# Reading a minibinder interface on a phage tail assembly protein

The starting design is a three-helix minibinder of 71 residues. It rests two helices against its target, a phage tail assembly protein from Bacillota, or possibly one domain of it.

Target sequence: MENKKIIKIEDAKNTEKKDPTEKYTILNYKLTKPVTFEDKEYKELTLDFGSLTGIDAIAIEEEMEAMNLYAMAPETSRAYQIRMAARAGGFPYQLTEKISFRDFTRLANAARNFLVGQEL

Starting design: SLRELMESMQETIIDLLERIEGVASKASSDEQQRALDLANDLKNAYFLDFDPAEFRRIADELDAYLTELES

Predicted starting complex, target first:
Amino acid sequence: MENKKIIKIEDAKNTEKKDPTEKYTILNYKLTKPVTFEDKEYKELTLDFGSLTGIDAIAIEEEMEAMNLYAMAPETSRAYQIRMAARAGGFPYQLTEKISFRDFTRLANAARNFLVGQEL
Amino acid sequence: SLRELMESMQETIIDLLERIEGVASKASSDEQQRALDLANDLKNAYFLDFDPAEFRRIADELDAYLTELES
């Protein structure tokens, strides 16, 4: 039986100053051409990779498993990376099937570079 | 090394974002937006294209602009 832990206040101060790193991984990305999906036109996406958590990681793996897709590592899997971009942008995965090959590649690249950058 | 280059580019983005925040109280709305647009272009050069030459060009432009605003 563990003793009651004394929790030190490490972030006790409710900072009113925003941490610049919170904006580091927020991107505005203009599609090479607009895409319409479910009666909504997408011209530009806002991607917030910093908002992703372990819940998103698990959801991506569950989505891929349901499609019989298995990644050896997230940083080597376009299927994983494009699902990261969809979650970071809050848009339906099916949009990624409609965008141009160039847009797909760039969105997947952004997710990969976020992953690799987090390991530095 | 590639690792060192990526770390340097990340630090550059973060440092320039901090400087944008630092001039917010004295920059006009248009000046702030221009700095933010350059910062977005800088992030795109890192994240989307991983293009160090383009990254440096944009970083230099943003640095010069911020230096003007800070003076």

Structures and binding outcomes here all come from prediction, and none has been measured.

Binder helix 1 runs from the target's V116 and L120 to its P20 and Y24. On binder helix 2, N40 and K43 hydrogen-bond to the target's backbone, F47 sits between the target's Y24 and F114, and L48 and D49 meet its R106. Each round mutates the baseline, meaning the best design so far, and is compared with it. Mutations always refer to the binder.

## Round 1: S29E

S29E presumably leaves the binder on par with the baseline in binding the target. Neither serine nor glutamate makes steady target contact from this helix 2 position, so the added charge has no evident partner. S29 stays.

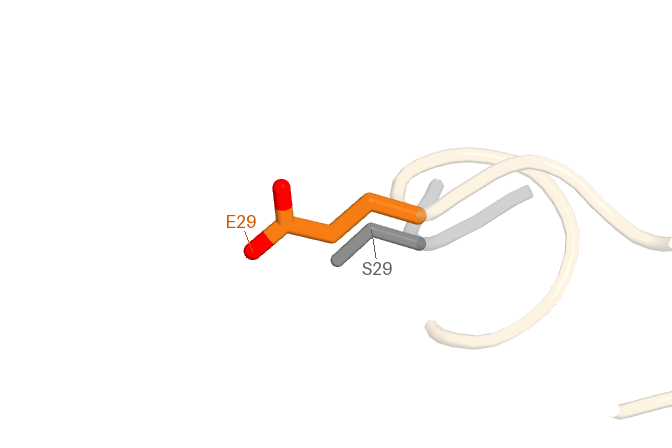
S29E, with no target residue close enough to draw; close-ups show old side chains in gray, new ones in orange and target residues in blue. The close-ups each come from a single predicted structure, whose polar contacts are dashed; a bond that most other predictions lack is treated as absent in the text.

## Round 2: M6L

If M6L is made, the binder is predicted to bind much worse. M6, on helix 1, packs against the target's V116, whereas leucine only grazes V116 and L120. Both side chains are hydrophobic, so the difference probably lies in shape: methionine's flexible, unbranched chain reaches where leucine cannot. M6 stays.

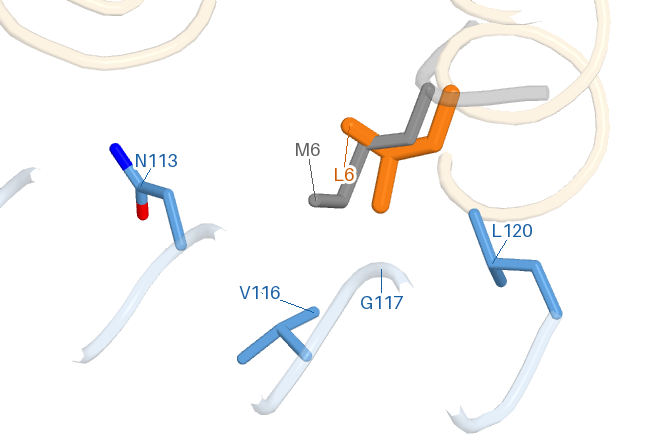
M6L beside the target's N113, V116, G117 and L120.

## Round 3: E7A

If E7A is introduced, binding is expected to improve. Glutamate on helix 1 lies against the target's L120, which alanine hardly reaches, and the binder's I14 gains contact with the target's P20. Removing a charge from beside a hydrophobic side chain may help, as may alanine's preference for helices. E7A enters the baseline.

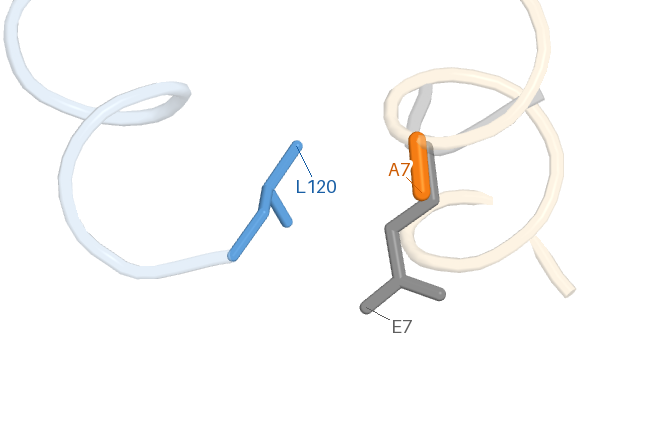
E7A beside the target's L120.

## Round 4: E18R+N40Y

For E18R+N40Y, the model expects binding to fall sharply. On helix 1, arginine gives up E18's packing on the target's P20. On helix 2, tyrosine loses N40's hydrogen bond to the backbone of the target's N28 and just brushes that residue. The binder's N44 loses its bond to the same backbone, and its K43 leaves the target's L27. Either mutation could be responsible, and neither is kept.

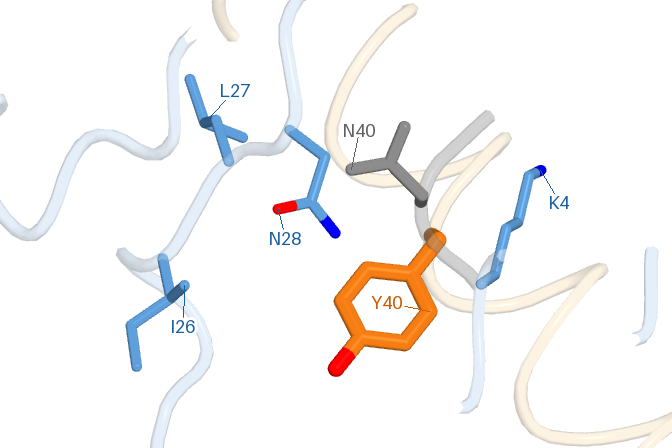
N40Y beside the target's K4, I26, L27 and N28.

## Round 5: F47Y

According to the prediction, F47Y makes the binder worse at holding the target. Tyrosine keeps phenylalanine's packing on the target's T25, A110, N113 and F114, and its backbone hydrogen bonds, but loses the target's Y24. The binder's Q10 also releases the target's G117 backbone. The added hydroxyl seems a poor match for this largely nonpolar pocket. F47 stays.

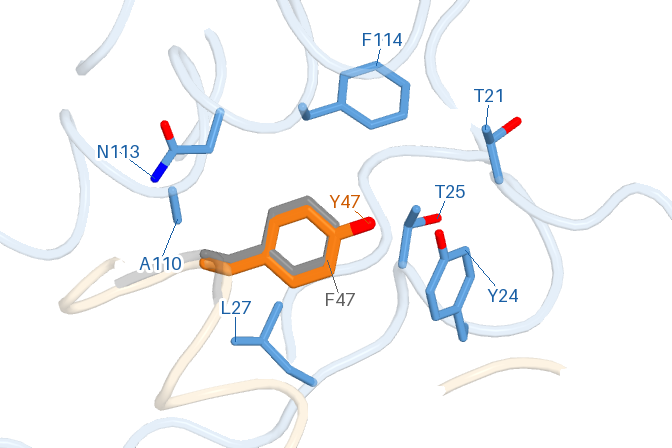
F47Y among the target's Y24, T25, L27, A110, N113 and F114.

## Round 6: E18V

The E18V variant shows essentially unchanged predicted binding. Valine packs on the target's P20 as glutamate does, which suggests that this contact needs no charge. The binder's I14 and L17 lose contact with the target's P20 and K23, respectively, at no apparent net cost. E18 stays.

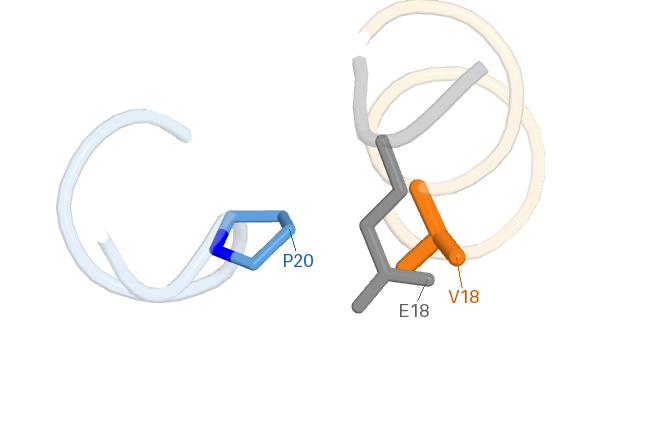
E18V beside the target's P20.

## Round 7: E18Y

As a binder of this target, the E18Y variant is presumably superior to the baseline. Tyrosine keeps the contact with the target's P20, adds packing on T21 and hydrogen-bonds to D19. Its broad ring and hydroxyl may engage this helix end more fully than glutamate or valine can. The gain comes although the I14 and L17 contacts lost in round 6 go again, along with a salt bridge from the binder's E21 to the target's K23. E18Y joins the baseline.

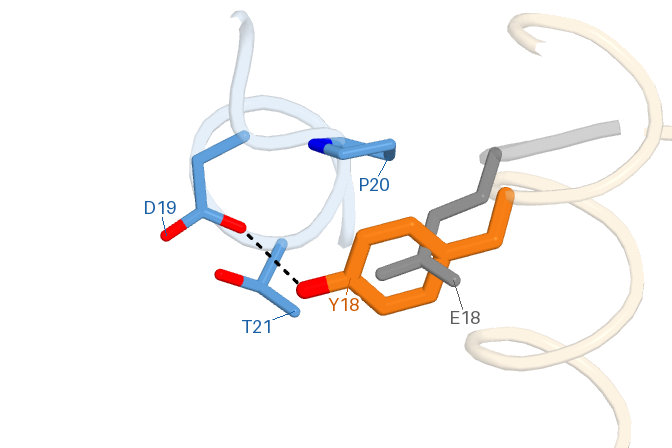
E18Y beside the target's D19, P20 and T21.

## Round 8: F47V+L48F

If F47V+L48F is made, the model has the binder binding far worse. In the baseline, F47 fills its pocket while L48 packs on the target's Y29 and R106. The variant cannot be placed with confidence, so its contacts are unknown. Valine could leave a cavity, or phenylalanine could crowd the neighboring site. Both are dropped.

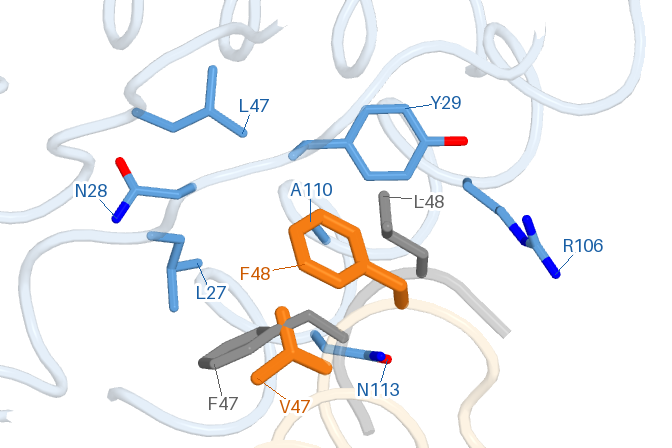
F47V+L48F with the target's L27, N28, Y29, L47, R106, A110 and N113.

## Round 9: N40T

With N40T introduced, binding is predicted to weaken greatly. Asparagine packs on the target's N28 and hydrogen-bonds to its backbone, while threonine makes no steady contact. The binder's N44, R3 and I14 also lose contacts with the target's N28, E119 and Y24, respectively. Polarity alone appears insufficient: the amide's reach and geometry probably matter, which would also fit round 4. N40 stays.

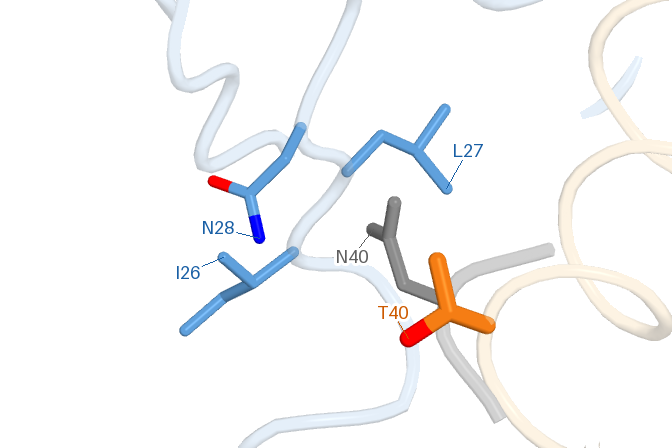
N40T beside the target's I26, L27 and N28.

## Round 10: L17Y

For L17Y, the model expects a steep fall in binding. Leucine on helix 1 packs against the target's Y24, but tyrosine rests on K23 instead, and the binder's N44 loses its bond to the target's N28 backbone. The ring may be too bulky to take leucine's place. L17 stays.

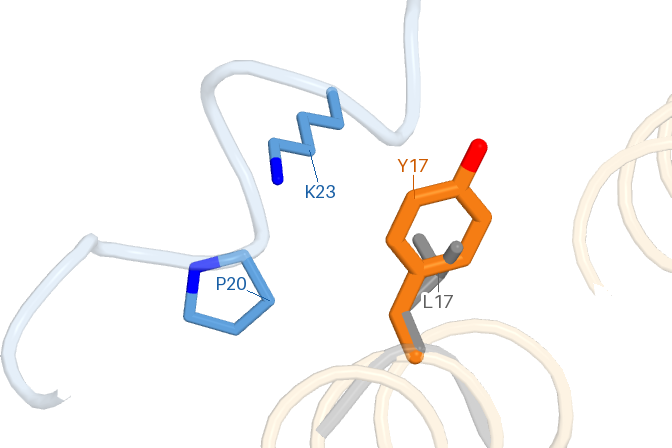
L17Y near the target's P20 and K23, with the old binder laid onto the new pose.

## Round 11: F47M+D49R

The prediction is that F47M+D49R makes the binder much worse at holding the target. No reliable placement emerges. The pair removes both F47's ring and D49's salt bridge to the target's R106, substituting a positive charge that could repel that arginine. Their separate effects cannot be told apart, and neither is kept.

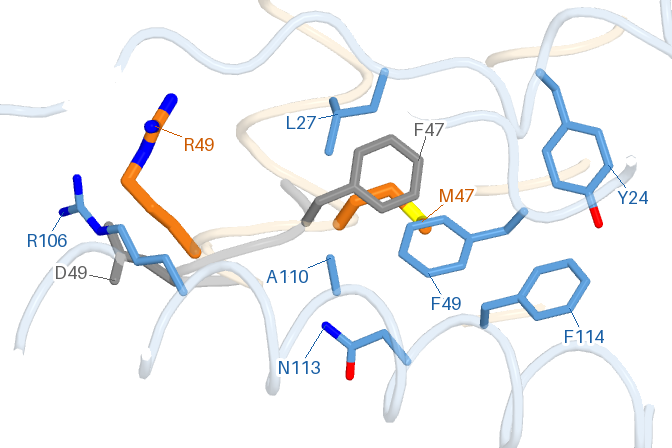
F47M+D49R with the target's Y24, L27, F49, R106, A110, N113 and F114.

## Round 12: T67S

The T67S variant shows about the same computed binding as the baseline. The position lies on helix 3 and has no steady target contact with either residue, so removing a methyl group plausibly goes unnoticed. T67 stays.

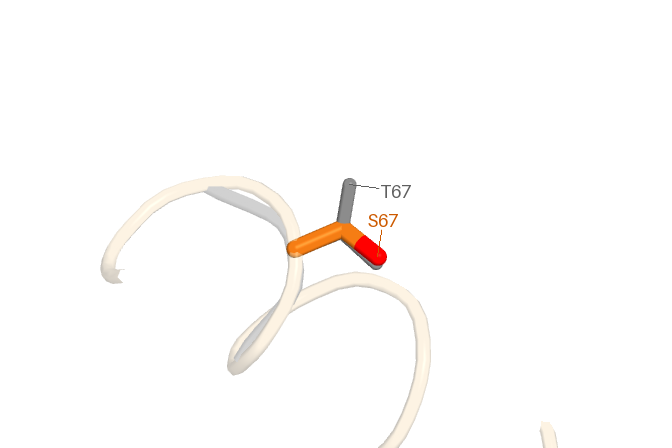
T67S, with no target residue near enough to draw.

## Round 13: R3S

In terms of binding, R3S presumably leaves the binder level with the baseline. Arginine, near the start of helix 1, hydrogen-bonds to the target's E119 backbone and packs on L120, while serine only skims L120. These contacts at the target's chain end seem to contribute little. R3 stays.

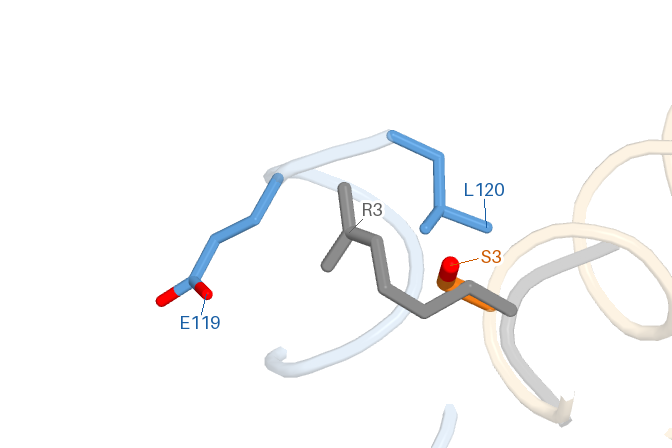
R3S beside the target's E119 and L120.

## Round 14: L17I

If L17I is made, the binder is expected to bind worse. Isoleucine keeps leucine's packing on the target's Y24 and adds P20, while the binder's F47 gains the target's T25. The contacts therefore do not explain the decline. Isoleucine branches nearer the backbone, which may suit this helical position less well. L17 stays.

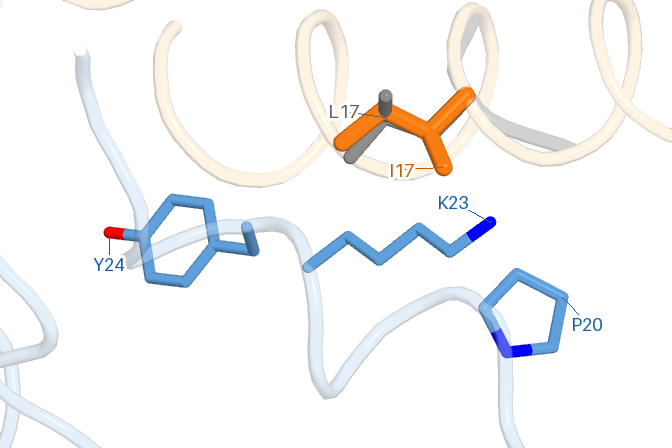
L17I beside the target's P20, K23 and Y24.

## Round 15: Q10K+L48M

If Q10K+L48M is introduced, the model indicates that binding will improve. On helix 1, lysine keeps glutamine's packing on the target's Y24 and its bond to the G117 backbone, but loses the hydrogen bond to Y24. On helix 2, methionine retains leucine's contacts with the target's Y29, R106 and N109, and also reaches the target's L27, L47, L107 and A110.

Elsewhere, the binder's R3 gains a salt bridge to the target's E119, and its I14 and L17 meet the target's P20, while its Y18 lets go of the target's D19 and T21. Methionine's wider hydrophobic packing is a plausible cause of the gain, but neither mutation is tested alone. Both enter the baseline.

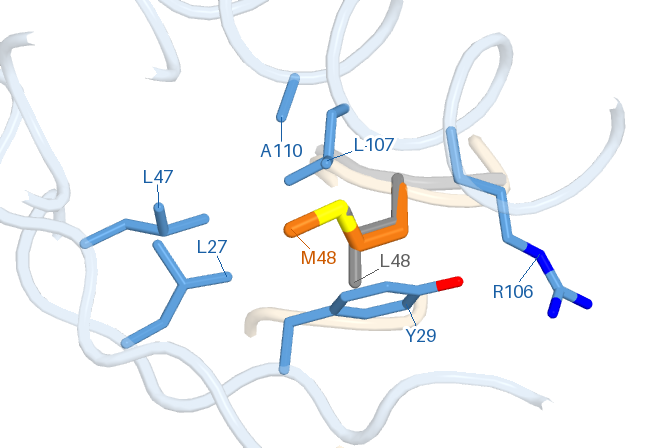
L48M among the target's L27, Y29, L47, R106, L107 and A110.

## Round 16: F47I

For F47I, predicted binding falls a long way. Isoleucine still packs on the target's L27 and A110 but loses phenylalanine's packing on Y24, T25, N113 and F114. The binder shifts, and its R3, M6 and K10 lose contacts with the target's L120, V116 and G117, respectively. A smaller, branched hydrophobe apparently cannot span the pocket. F47 stays.

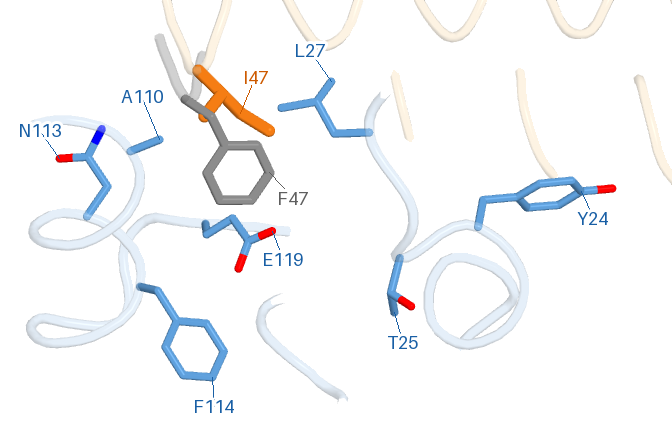
F47I with the target's Y24, T25, L27, A110, N113, F114 and E119.

## Round 17: Q33D

According to the model, Q33D makes the binder no better or worse at holding the target. Neither residue makes steady target contact from this part of helix 2. The binder's R3 loses its salt bridge to the target's E119, seemingly without cost. Q33 stays.

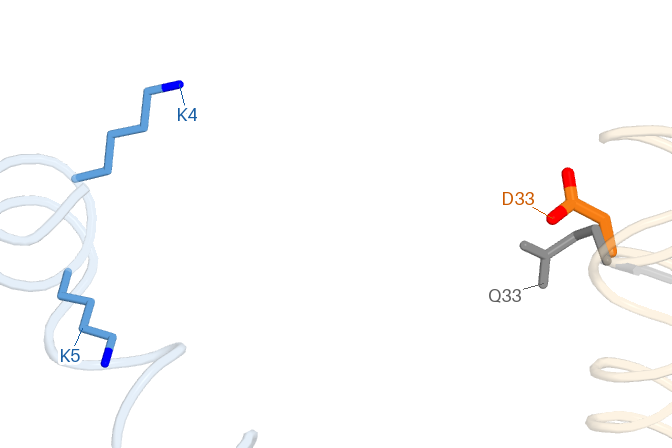
Q33D near the target's K4 and K5.

## Round 18: R3V

The R3V variant shows little change in modelled binding. Valine gives up arginine's salt bridge to the target's E119 and keeps only a glancing contact with L120. As with serine, the result suggests that these peripheral interactions are dispensable. R3 stays.

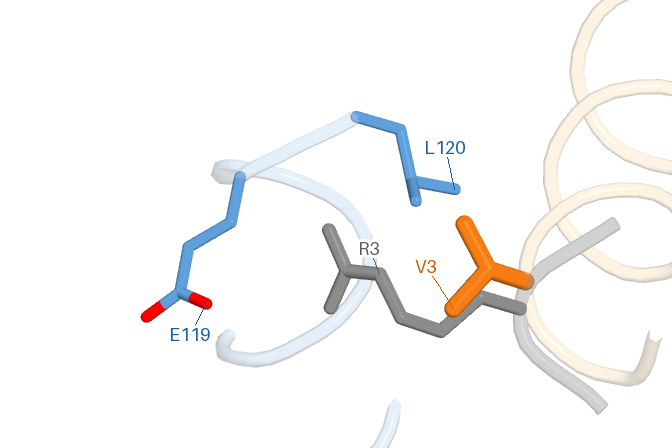
R3V beside the target's E119 and L120.

## Round 19: F47H

F47H presumably makes the binder far inferior to the baseline in binding the target. Phenylalanine packs from the target's Y24 across to F114, whereas the histidine variant has no dependable placement. Histidine's ring is smaller and more polar, so being aromatic is probably not enough. F47 stays.

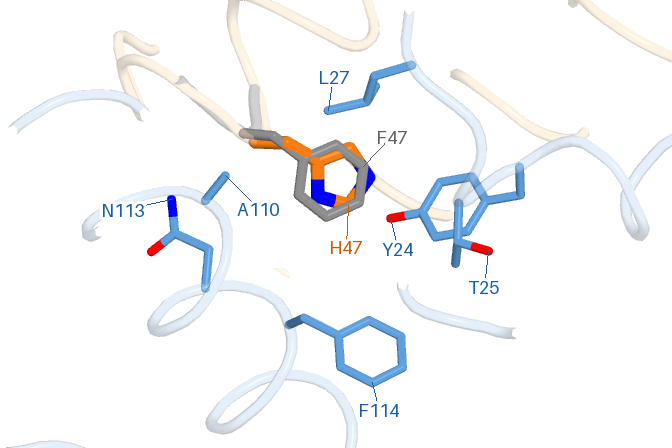
F47H with the target's Y24, T25, L27, A110, N113 and F114.

## What this target wants from a binder

The best design overall comes from round 15 and carries E7A+Q10K+E18Y+L48M. Its interface is confidently modelled, and it is predicted to bind far better than the starting design.

Final design: SLRELMASMKETIIDLLYRIEGVASKASSDEQQRALDLANDLKNAYFMDFDPAEFRRIADELDAYLTELES

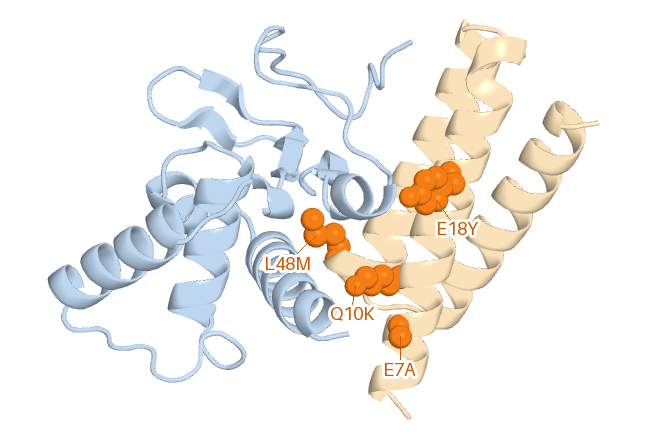
The final complex, with the target in pale blue, the binder in pale orange and side chains that differ from the start as orange spheres.

On binder helix 2, the predictions favor phenylalanine at 47, whose nonpolar ring spans the pocket between the target's Y24, L27, A110 and F114. They also favor asparagine at 40, bonded to the target's N28 backbone. Methionine at 48 is supported only together with lysine at 10. The binder's K43 and N44 supply further backbone bonds and its D49 pairs with the target's R106, though none is tested alone.

On binder helix 1, the predictions favor methionine at 6 against the target's V116, alanine over glutamate at 7, leucine at 17 against the target's Y24, and tyrosine at 18 over the target's P20. Binder positions 3, 29, 33 and 67 tolerate the substitutions tried.

The predictions argue against smaller or more polar side chains at 47, losing the amide at 40, and assuming that hydrophobic residues are interchangeable at 6 or 17. Here, side-chain shape appears to matter as much as chemical class.